Designing a nanobody against a bacterial HEPN domain

A proline set within a helix is the most distinctive residue of this site on a bacterial HEPN domain-containing protein. Tyrosines and charged side chains lie around it.

Target sequence: MEKIVAHWVERAEYDLETAKVMLDTARYLYVAYMCQQAVEKLLKAIIAQQGKENLPIHNLNRLAQVVGITDDMDAEQFNFLAELTPYCIEARYGDYKESLAEIINKEKAIEIYEMTQEIFKWLYRRIV

Starting nanobody sequence: EVQLVESGGGLVQAGGSLRLSCVASGIDYGLPHMAWYRQPPGNERDWVATIIFDNNLYADSVKGRFTVSRDNAKNTLYLQMNSLEPEDTATYYCWDIDDEIWGQGTLVTVSS

Predicted structure:
């Protein structure tokens, strides 16, 4: 494994571990944020492994398109990446952050974390 | 490249209504995650409303008066503003959350 690819993978794994900590401490909005970051970094690891230029974007389905795996994805995977994408944006405004946190309750955070683990394993198969 | 163009701003009397539109171009898959922000004269941008997947979120100051919606067939985001007050005077911007792209803004002036 090349050093740059390993670096992206380690950061992605760190973010996934952090998502678990956020879940265990009831920081549910941050579960979604850390899950988005973990998947983004793992996709960027695969892009780096392919020798392609990394793009400074957070849209997970666009990153999946750059990797060239969208034809291998089912609708559930595509819709999950679309759902996860907006959580990369840190809310600067108290009203927005508070409102956003209301839609990410415990049950939703558990679902996001579990689906992230599944897609993370699926993507990880492409790391050699 | 995604580009956003707002329209529908103008001068309206207090208690009146306006409907803002934000038309997106350069899109392949629609705009499932969009927001409205506003910048009052001489102030920083404030959050107004957000559509995130199936959820509509609103700032406390606009709840019950403003409604955000979209028409994916037209790649258009709407902001219906009712019971307008002078403090609603601002330049209104739409924002693509997923690609982090701002529109150019449309000015809304609410007179007393």
């Amino acid at each position: 494994m090349e050093k740059i690819v390993a670096h992206w993978v380690e950061r992605a794994e760190y973010d996934l571990e952090t998502a678990k900590v956020m879940l265990d401490t009831a920081r549910y909005l941050y579960v979604a944020y850390m899950c988005q970051q973990a998947v983004e970094k793992l996709l960027k690891a695969i892009i780096a492994q392919q020798g392609k230029e990394n793009l400074p974007i957070h849209n997970l389905n666009r990153l999946a398109q750059v990797v060239g795996i969208t034809d291998d994805m089912d609708a559930e995977q595509f819709n999950f990446l679309a759902e996860l994408t907006p959580y990369c944006i840190e809310a600067r405004y108290g009203d927005y952050k508070e409102s956003l946190a209301e839609i990410i309750n415990k049950e939703k955070a558990i679902e996001i974390y579990e689906m992230t683990q599944e897609i993370f394993k699926w993507l990880y198969r492409r790391i050699v | 490249e995604v580009q956003l163009v707002e329209s529908g701003g103008g001068l309206v009397q207090a208690g009146g209504s306006l409907r803002l539109s934000c038309v997106a171009s350069g899109i392949d898959y629609g705009l499932p995650h969009m927001a409205w922000y506003r910048q009052p004269p001489g102030n920083e941008r404030d959050w107004v409303a957000t559509i995130i997947f199936d959820n509509n979120l609103y700032a406390d100051s606009v709840k019950g008066r403003f409604t955000v919606s979209r028409d994916n067939a037209k790649n258009t985001l709407y902001l219906q503003m009712n019971s307008l007050e002078p403090e609603d005077t601002a330049t209104y911007y739409c924002w693509d959350i997923d690609d982090e792209i701002w529109g150019q803004g449309t000015l809304v002036t609410v007179s007393s």

Every structure and binding effect described here comes from computation rather than measurement. Residues are numbered sequentially along each chain, without an antibody numbering scheme.

The proline is target P86, and the binder's H33, I52 and I97 initially rest against it. Each trial edits the incumbent, the best design so far, beginning with the starting nanobody.

Trial 1. The I52G and N55F mutant is predicted to bind far less avidly than the incumbent. These CDR2 residues originally touch target P86 and I103, respectively. Glycine removes a hydrophobic side chain and phenylalanine adds bulk, so either a cavity or crowding could be responsible. No reliable bound arrangement emerges.

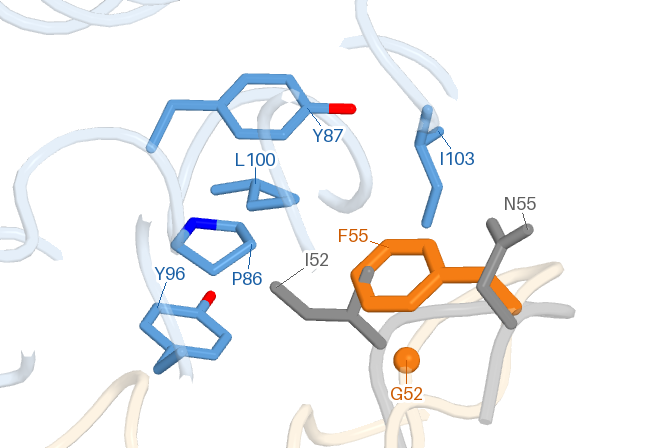
I52G and N55F near target P86 and I103, with old side chains gray, new ones orange and target residues blue. These views use one predicted model apiece and draw its polar contacts as dashes; some don't hold up in repeat predictions, and the text doesn't count them.

Trial 2. With H33F and I97F, predicted binding deteriorates sharply. H33 in CDR1 lies against target P86, while I97 in CDR3 covers both P86 and I89. Two phenyl rings may be too much for this space, although the variant's placement is too uncertain to show a clash.

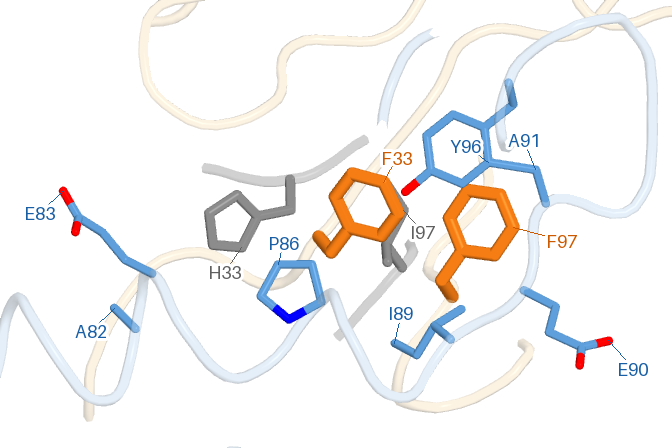
H33F and I97F beside target P86 and I89.

Trial 3. T50I with I97R is computed to be strongly unfavorable for binding. T50 in CDR2 meets target Y96, and isoleucine enlarges it while removing its hydroxyl. Arginine brings a charge to where I97 meets the nonpolar P86 and I89, a plausible mismatch. The new contacts cannot be established.

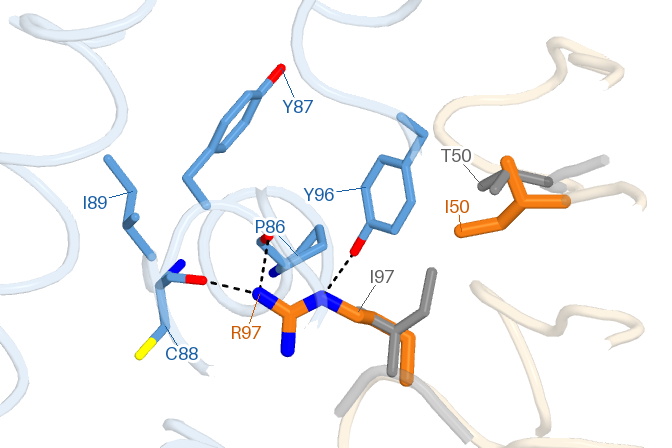
I97R and T50I with target P86, I89 and Y96.

Trial 4. Should P32Y and D98S be made, recognition of the target is expected to deteriorate greatly. P32 in CDR1 has no consistent partner, whereas D98 in CDR3 rests on target T85. Replacing the proline may alter its loop, and serine gives up reach and charge. Without a dependable model of the complex, both explanations remain open.

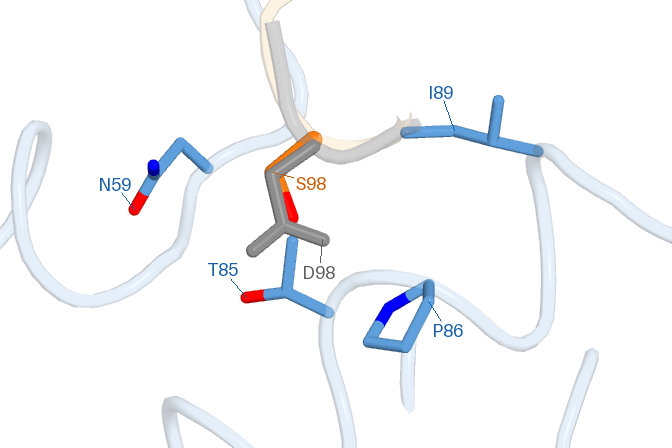
D98S near target N59 and T85.

Trial 5. The L57F and D99Q variant is predicted to associate far less readily than the incumbent. L57 in CDR2 nestles against target S99 and L100. D99 in CDR3 hydrogen-bonds to target N59 and forms a salt bridge with R62, which neutral glutamine cannot reproduce. That loss may matter, but the variant finds no convincing position on the target.

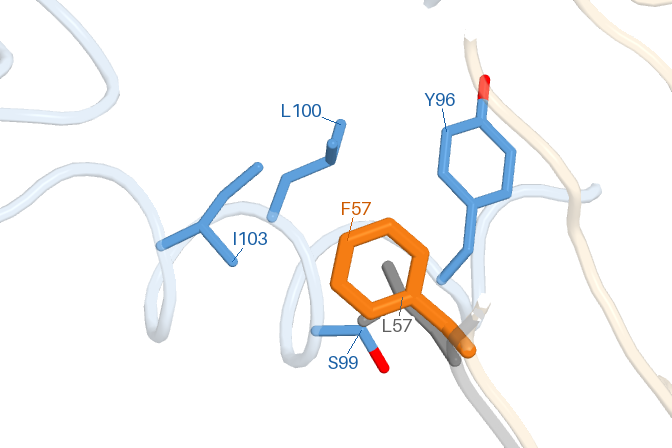
L57F among target Y96, S99 and L100.

Trial 6. Applied to this binder, I97E and D98L are predicted to be highly detrimental. The pair moves an acid along CDR3, from the position touching target T85 to the one covering P86 and I89. Burying a carboxylate against those nonpolar side chains would be costly, though no trustworthy structure confirms this happens.

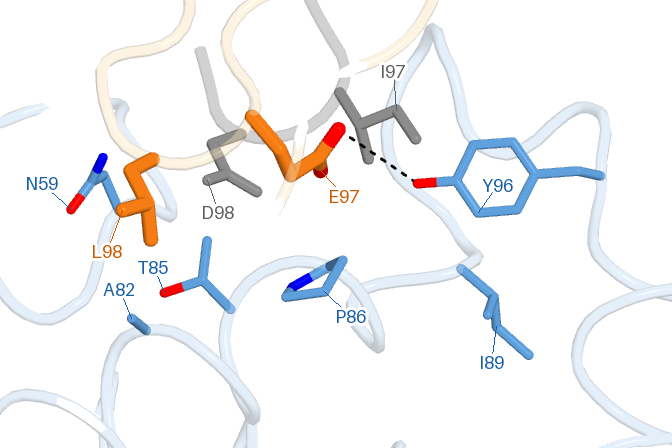
I97E and D98L with target T85, P86 and I89.

Trial 7. The W95I and D99P mutant is expected to bind much less avidly than the incumbent. In CDR3, W95 offers a broad ring to target I89, and isoleucine offers less surface. Proline removes the acid paired with target R62 and constrains the backbone. Either could unsettle the loop, and the binding geometry is unresolved.

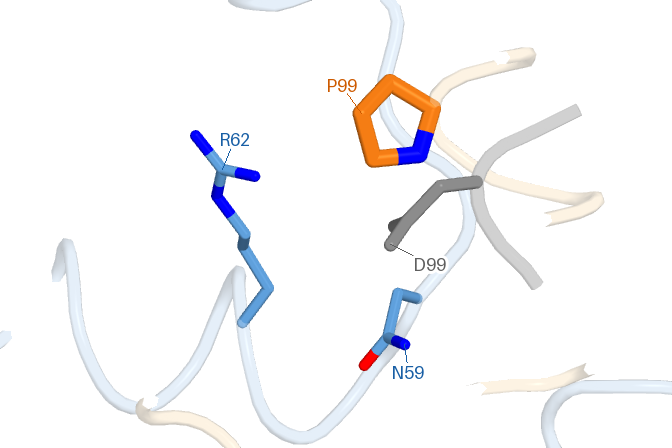
D99P near target N59 and R62.

Trial 8. For L57I with D98S, modelled binding falls steeply. The original side chains touch target S99 and L100, and target T85, respectively. Isoleucine keeps leucine's size but branches closer to the backbone. D98S has now appeared in two unfavorable pairs, which casts suspicion on it without isolating it. No credible complex shows the new contacts.

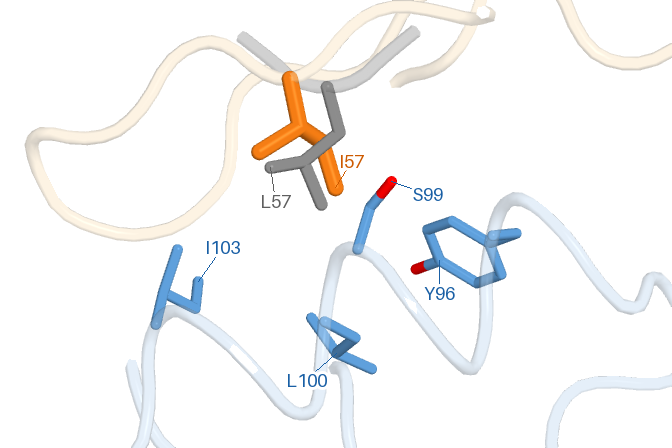
L57I beside target S99 and L100.

Trial 9. H33V with W95V is predicted to be very unfavorable for binding. Two rings, lying on target P86 and I89 respectively, give way to small branched side chains. Valine is hydrophobic but may be too short to reach these partners. The variant cannot be placed with confidence.

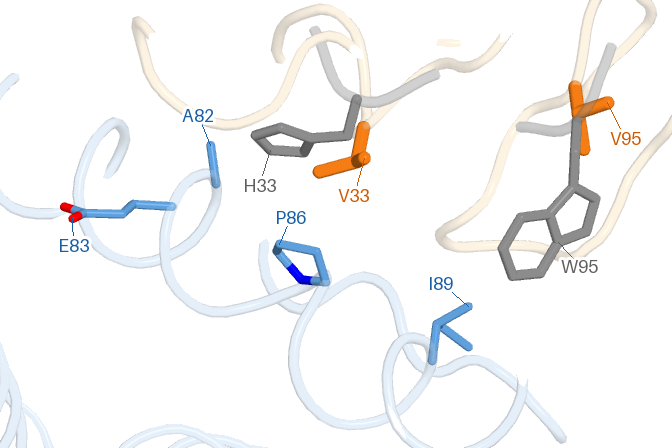
H33V and W95V near target P86 and I89.

Trial 10. If Y58K and A59Q are made, predicted recognition deteriorates severely. These CDR2 residues only graze target S99 and D95, respectively, and the variant has no well-defined docking position. Such faint contacts do not explain the result; the residues may instead support the nanobody's own structure.

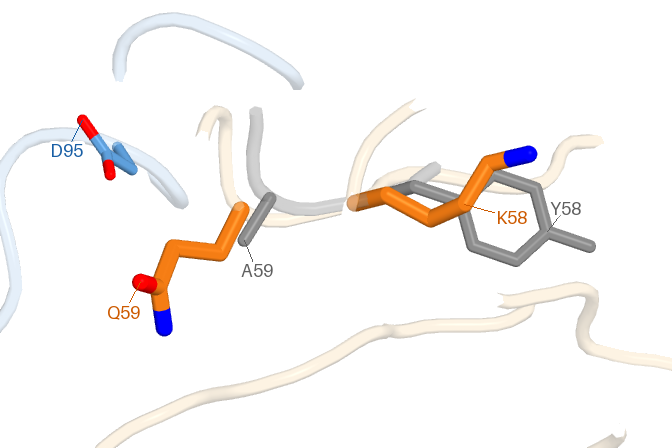
Y58K and A59Q near target D95.

Trial 11. The I52S and Y58G variant is expected to associate much less readily than the incumbent. Serine replaces the hydrophobic contact on target P86 with a small polar group, and glycine removes the ring skimming target S99. The resulting arrangement is uncertain. As in trial 1, shrinking position 52 may uncover the proline, but a second edit again clouds the reading.

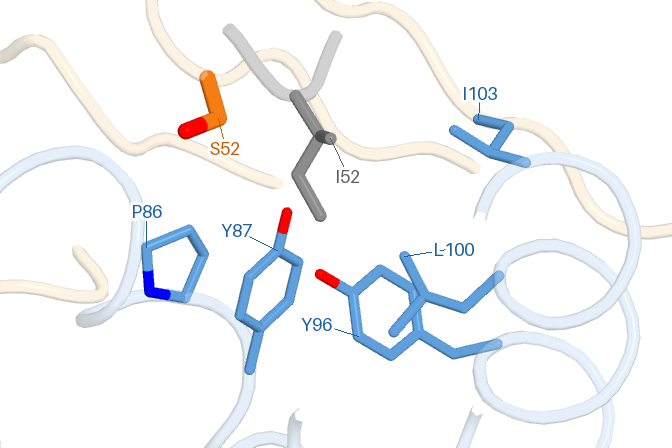
I52S with target P86, Y87 and L100.

Trial 12. Applied together, Y29E and P32K are predicted to benefit binding. Neither CDR1 residue has a stable partner beforehand. Afterwards E29 still has none, K32 just brushes target A82, and binder W95 loses its contact with target I89. These contacts do not account for the gain, which might reflect a change in loop shape. Both edits enter the incumbent.

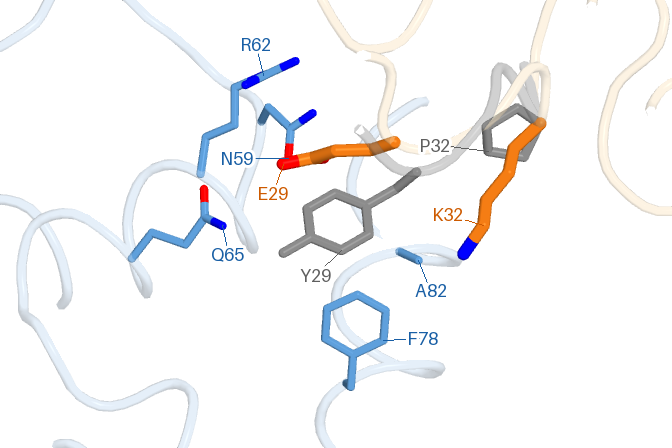
Y29E and P32K with target N59, R62 and A82.

Trial 13. The F53P and L57F mutant is predicted to bind far less avidly than the new incumbent. There, F53 in CDR2 spreads across target E83, P86 and Y87, while L57 meets target Y96, S99 and L100. Proline may distort CDR2, and phenylalanine may fit leucine's space poorly, as it might have in trial 5. No reliable complex distinguishes these possibilities.

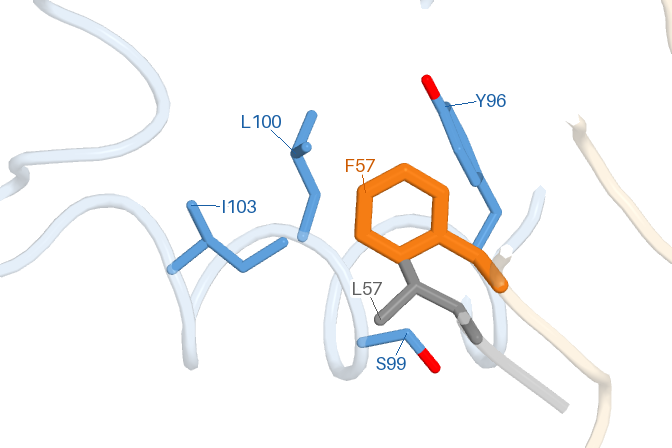
L57F against target Y96, S99 and L100.

Trial 14. With T50S and E100Q, computed binding deteriorates. In CDR3, glutamine removes the like-charge pairing of binder E100 with target E90, lies against target H58 and hydrogen-bonds to the backbone of C88. Serine, however, scarcely reaches target Y96, where threonine packed, and binder I52 loses contact with P86. The lost packing may outweigh the polar gains.

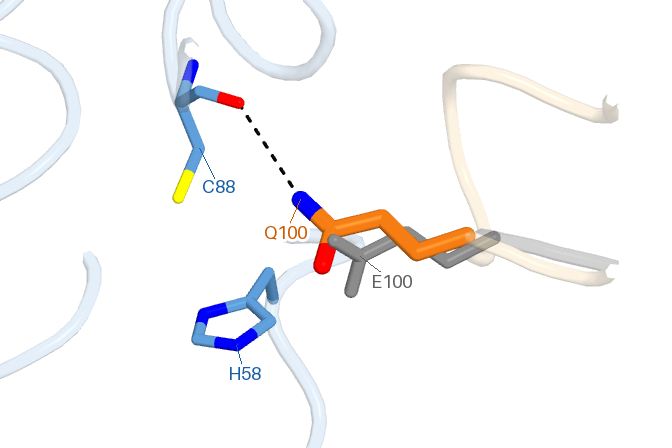
E100Q beside target H58 and C88.

Trial 15. E29R with F53N is predicted to be strongly favorable for binding. Where E29 had no partner, R29 lightly touches target N59. N53 gives up the ring's contact with target P86, but still packs against E83 and hydrogen-bonds to both its backbone and Y87. An amide seems well suited to these polar groups, although the gain belongs to the pair. Elsewhere, binder K32 settles onto target A82, and framework R45 and W47 regain contacts with target Y93. Binder D99 packs less against target R62 but keeps the salt bridge. Both edits are carried forward.

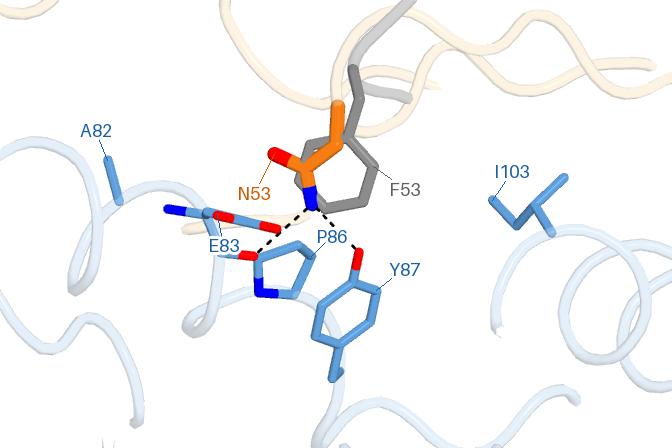
F53N among target E83, P86 and Y87.

Trial 16. Should N53G and D98N be made, recognition is expected to deteriorate greatly. Glycine loses the bonds to target E83 and Y87. N98 keeps T85, touches P86 and bonds to the backbone of A82, but loses the backbone hydrogen bond that D98 makes to target H58. Binder I97 and E100 also lose their bonds to H58, and K32 leaves A82. Disruption of two polar networks plausibly explains the decline.

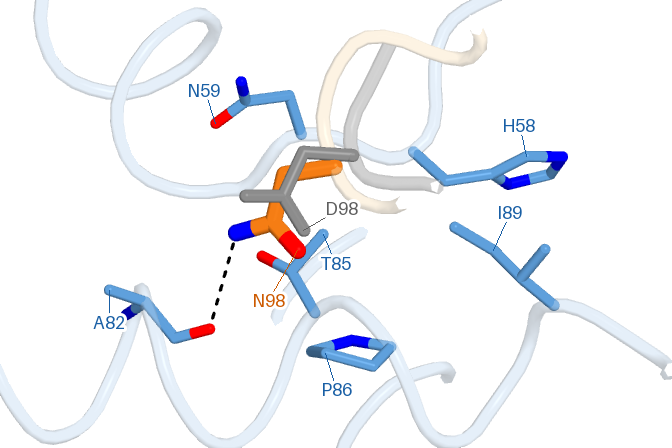
D98N with target H58, A82, T85 and P86.

Trial 17. The T50G and D98G variant is predicted to associate far less readily than the incumbent. G50 loses target Y96, while G98 gives up T85 and makes backbone-to-backbone bonds with target H58 and N59. The nanobody shifts: its W47 and Y58 bond to target S99, but K32 leaves A82, and R45 and W47 leave Y93. The new bonds apparently cannot compensate for the lost contacts.

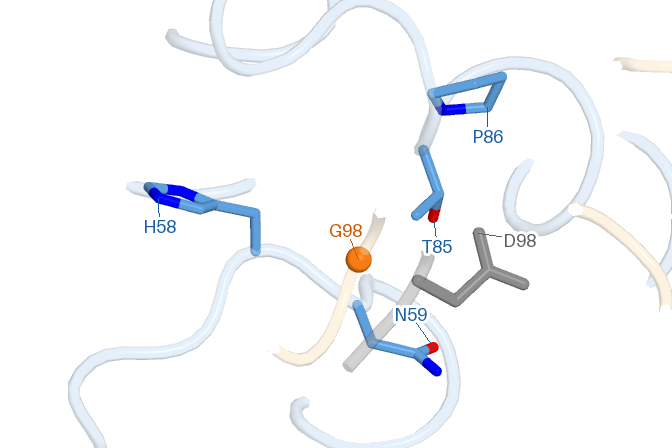
D98G near target H58, N59 and T85.

The best design overall comes from trial 15 and differs from the start by Y29R, P32K and F53N. Its interface is modelled with confidence, and its predicted binding is far better than the starting nanobody's.

Final sequence: EVQLVESGGGLVQAGGSLRLSCVASGIDRGLKHMAWYRQPPGNERDWVATIINDNNLYADSVKGRFTVSRDNAKNTLYLQMNSLEPEDTATYYCWDIDDEIWGQGTLVTVSS

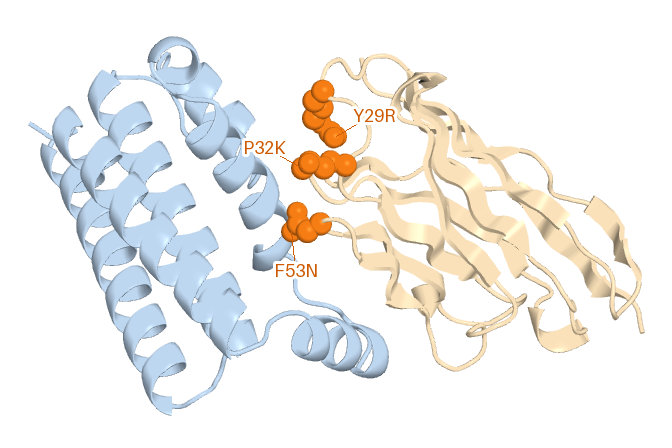
The final complex, with the target pale blue, the binder pale orange and side chains that differ from the start as orange spheres.

Because all edits come in pairs, preferences at single positions remain inferences. The predictions favor close, largely nonpolar coverage of target P86 and I89 by binder H33, I52, W95 and I97. They favor keeping threonine at binder position 50 against target Y96, and leucine at 57 against Y96, S99 and L100. The framework contributes too: Y37, R45 and W47 meet target Y93, and E44 forms a salt bridge with target R92.

Around that core, the predictions favor polar partners: asparagine at binder position 53 for target E83 and Y87, aspartate at 98 beside T85, and aspartate at 99 for N59 and R62, with CDR3 hydrogen-bonded to target H58. Basic residues at binder positions 29 and 32 accompany the best result, though their contacts are modest. The predictions argue against shrinking binder positions 50, 52 or 95, putting charge at 97 or phenyl rings at 33, 57 or 97, replacing either CDR3 aspartate, and assuming that a lightly contacting residue such as binder Y58 is free to change.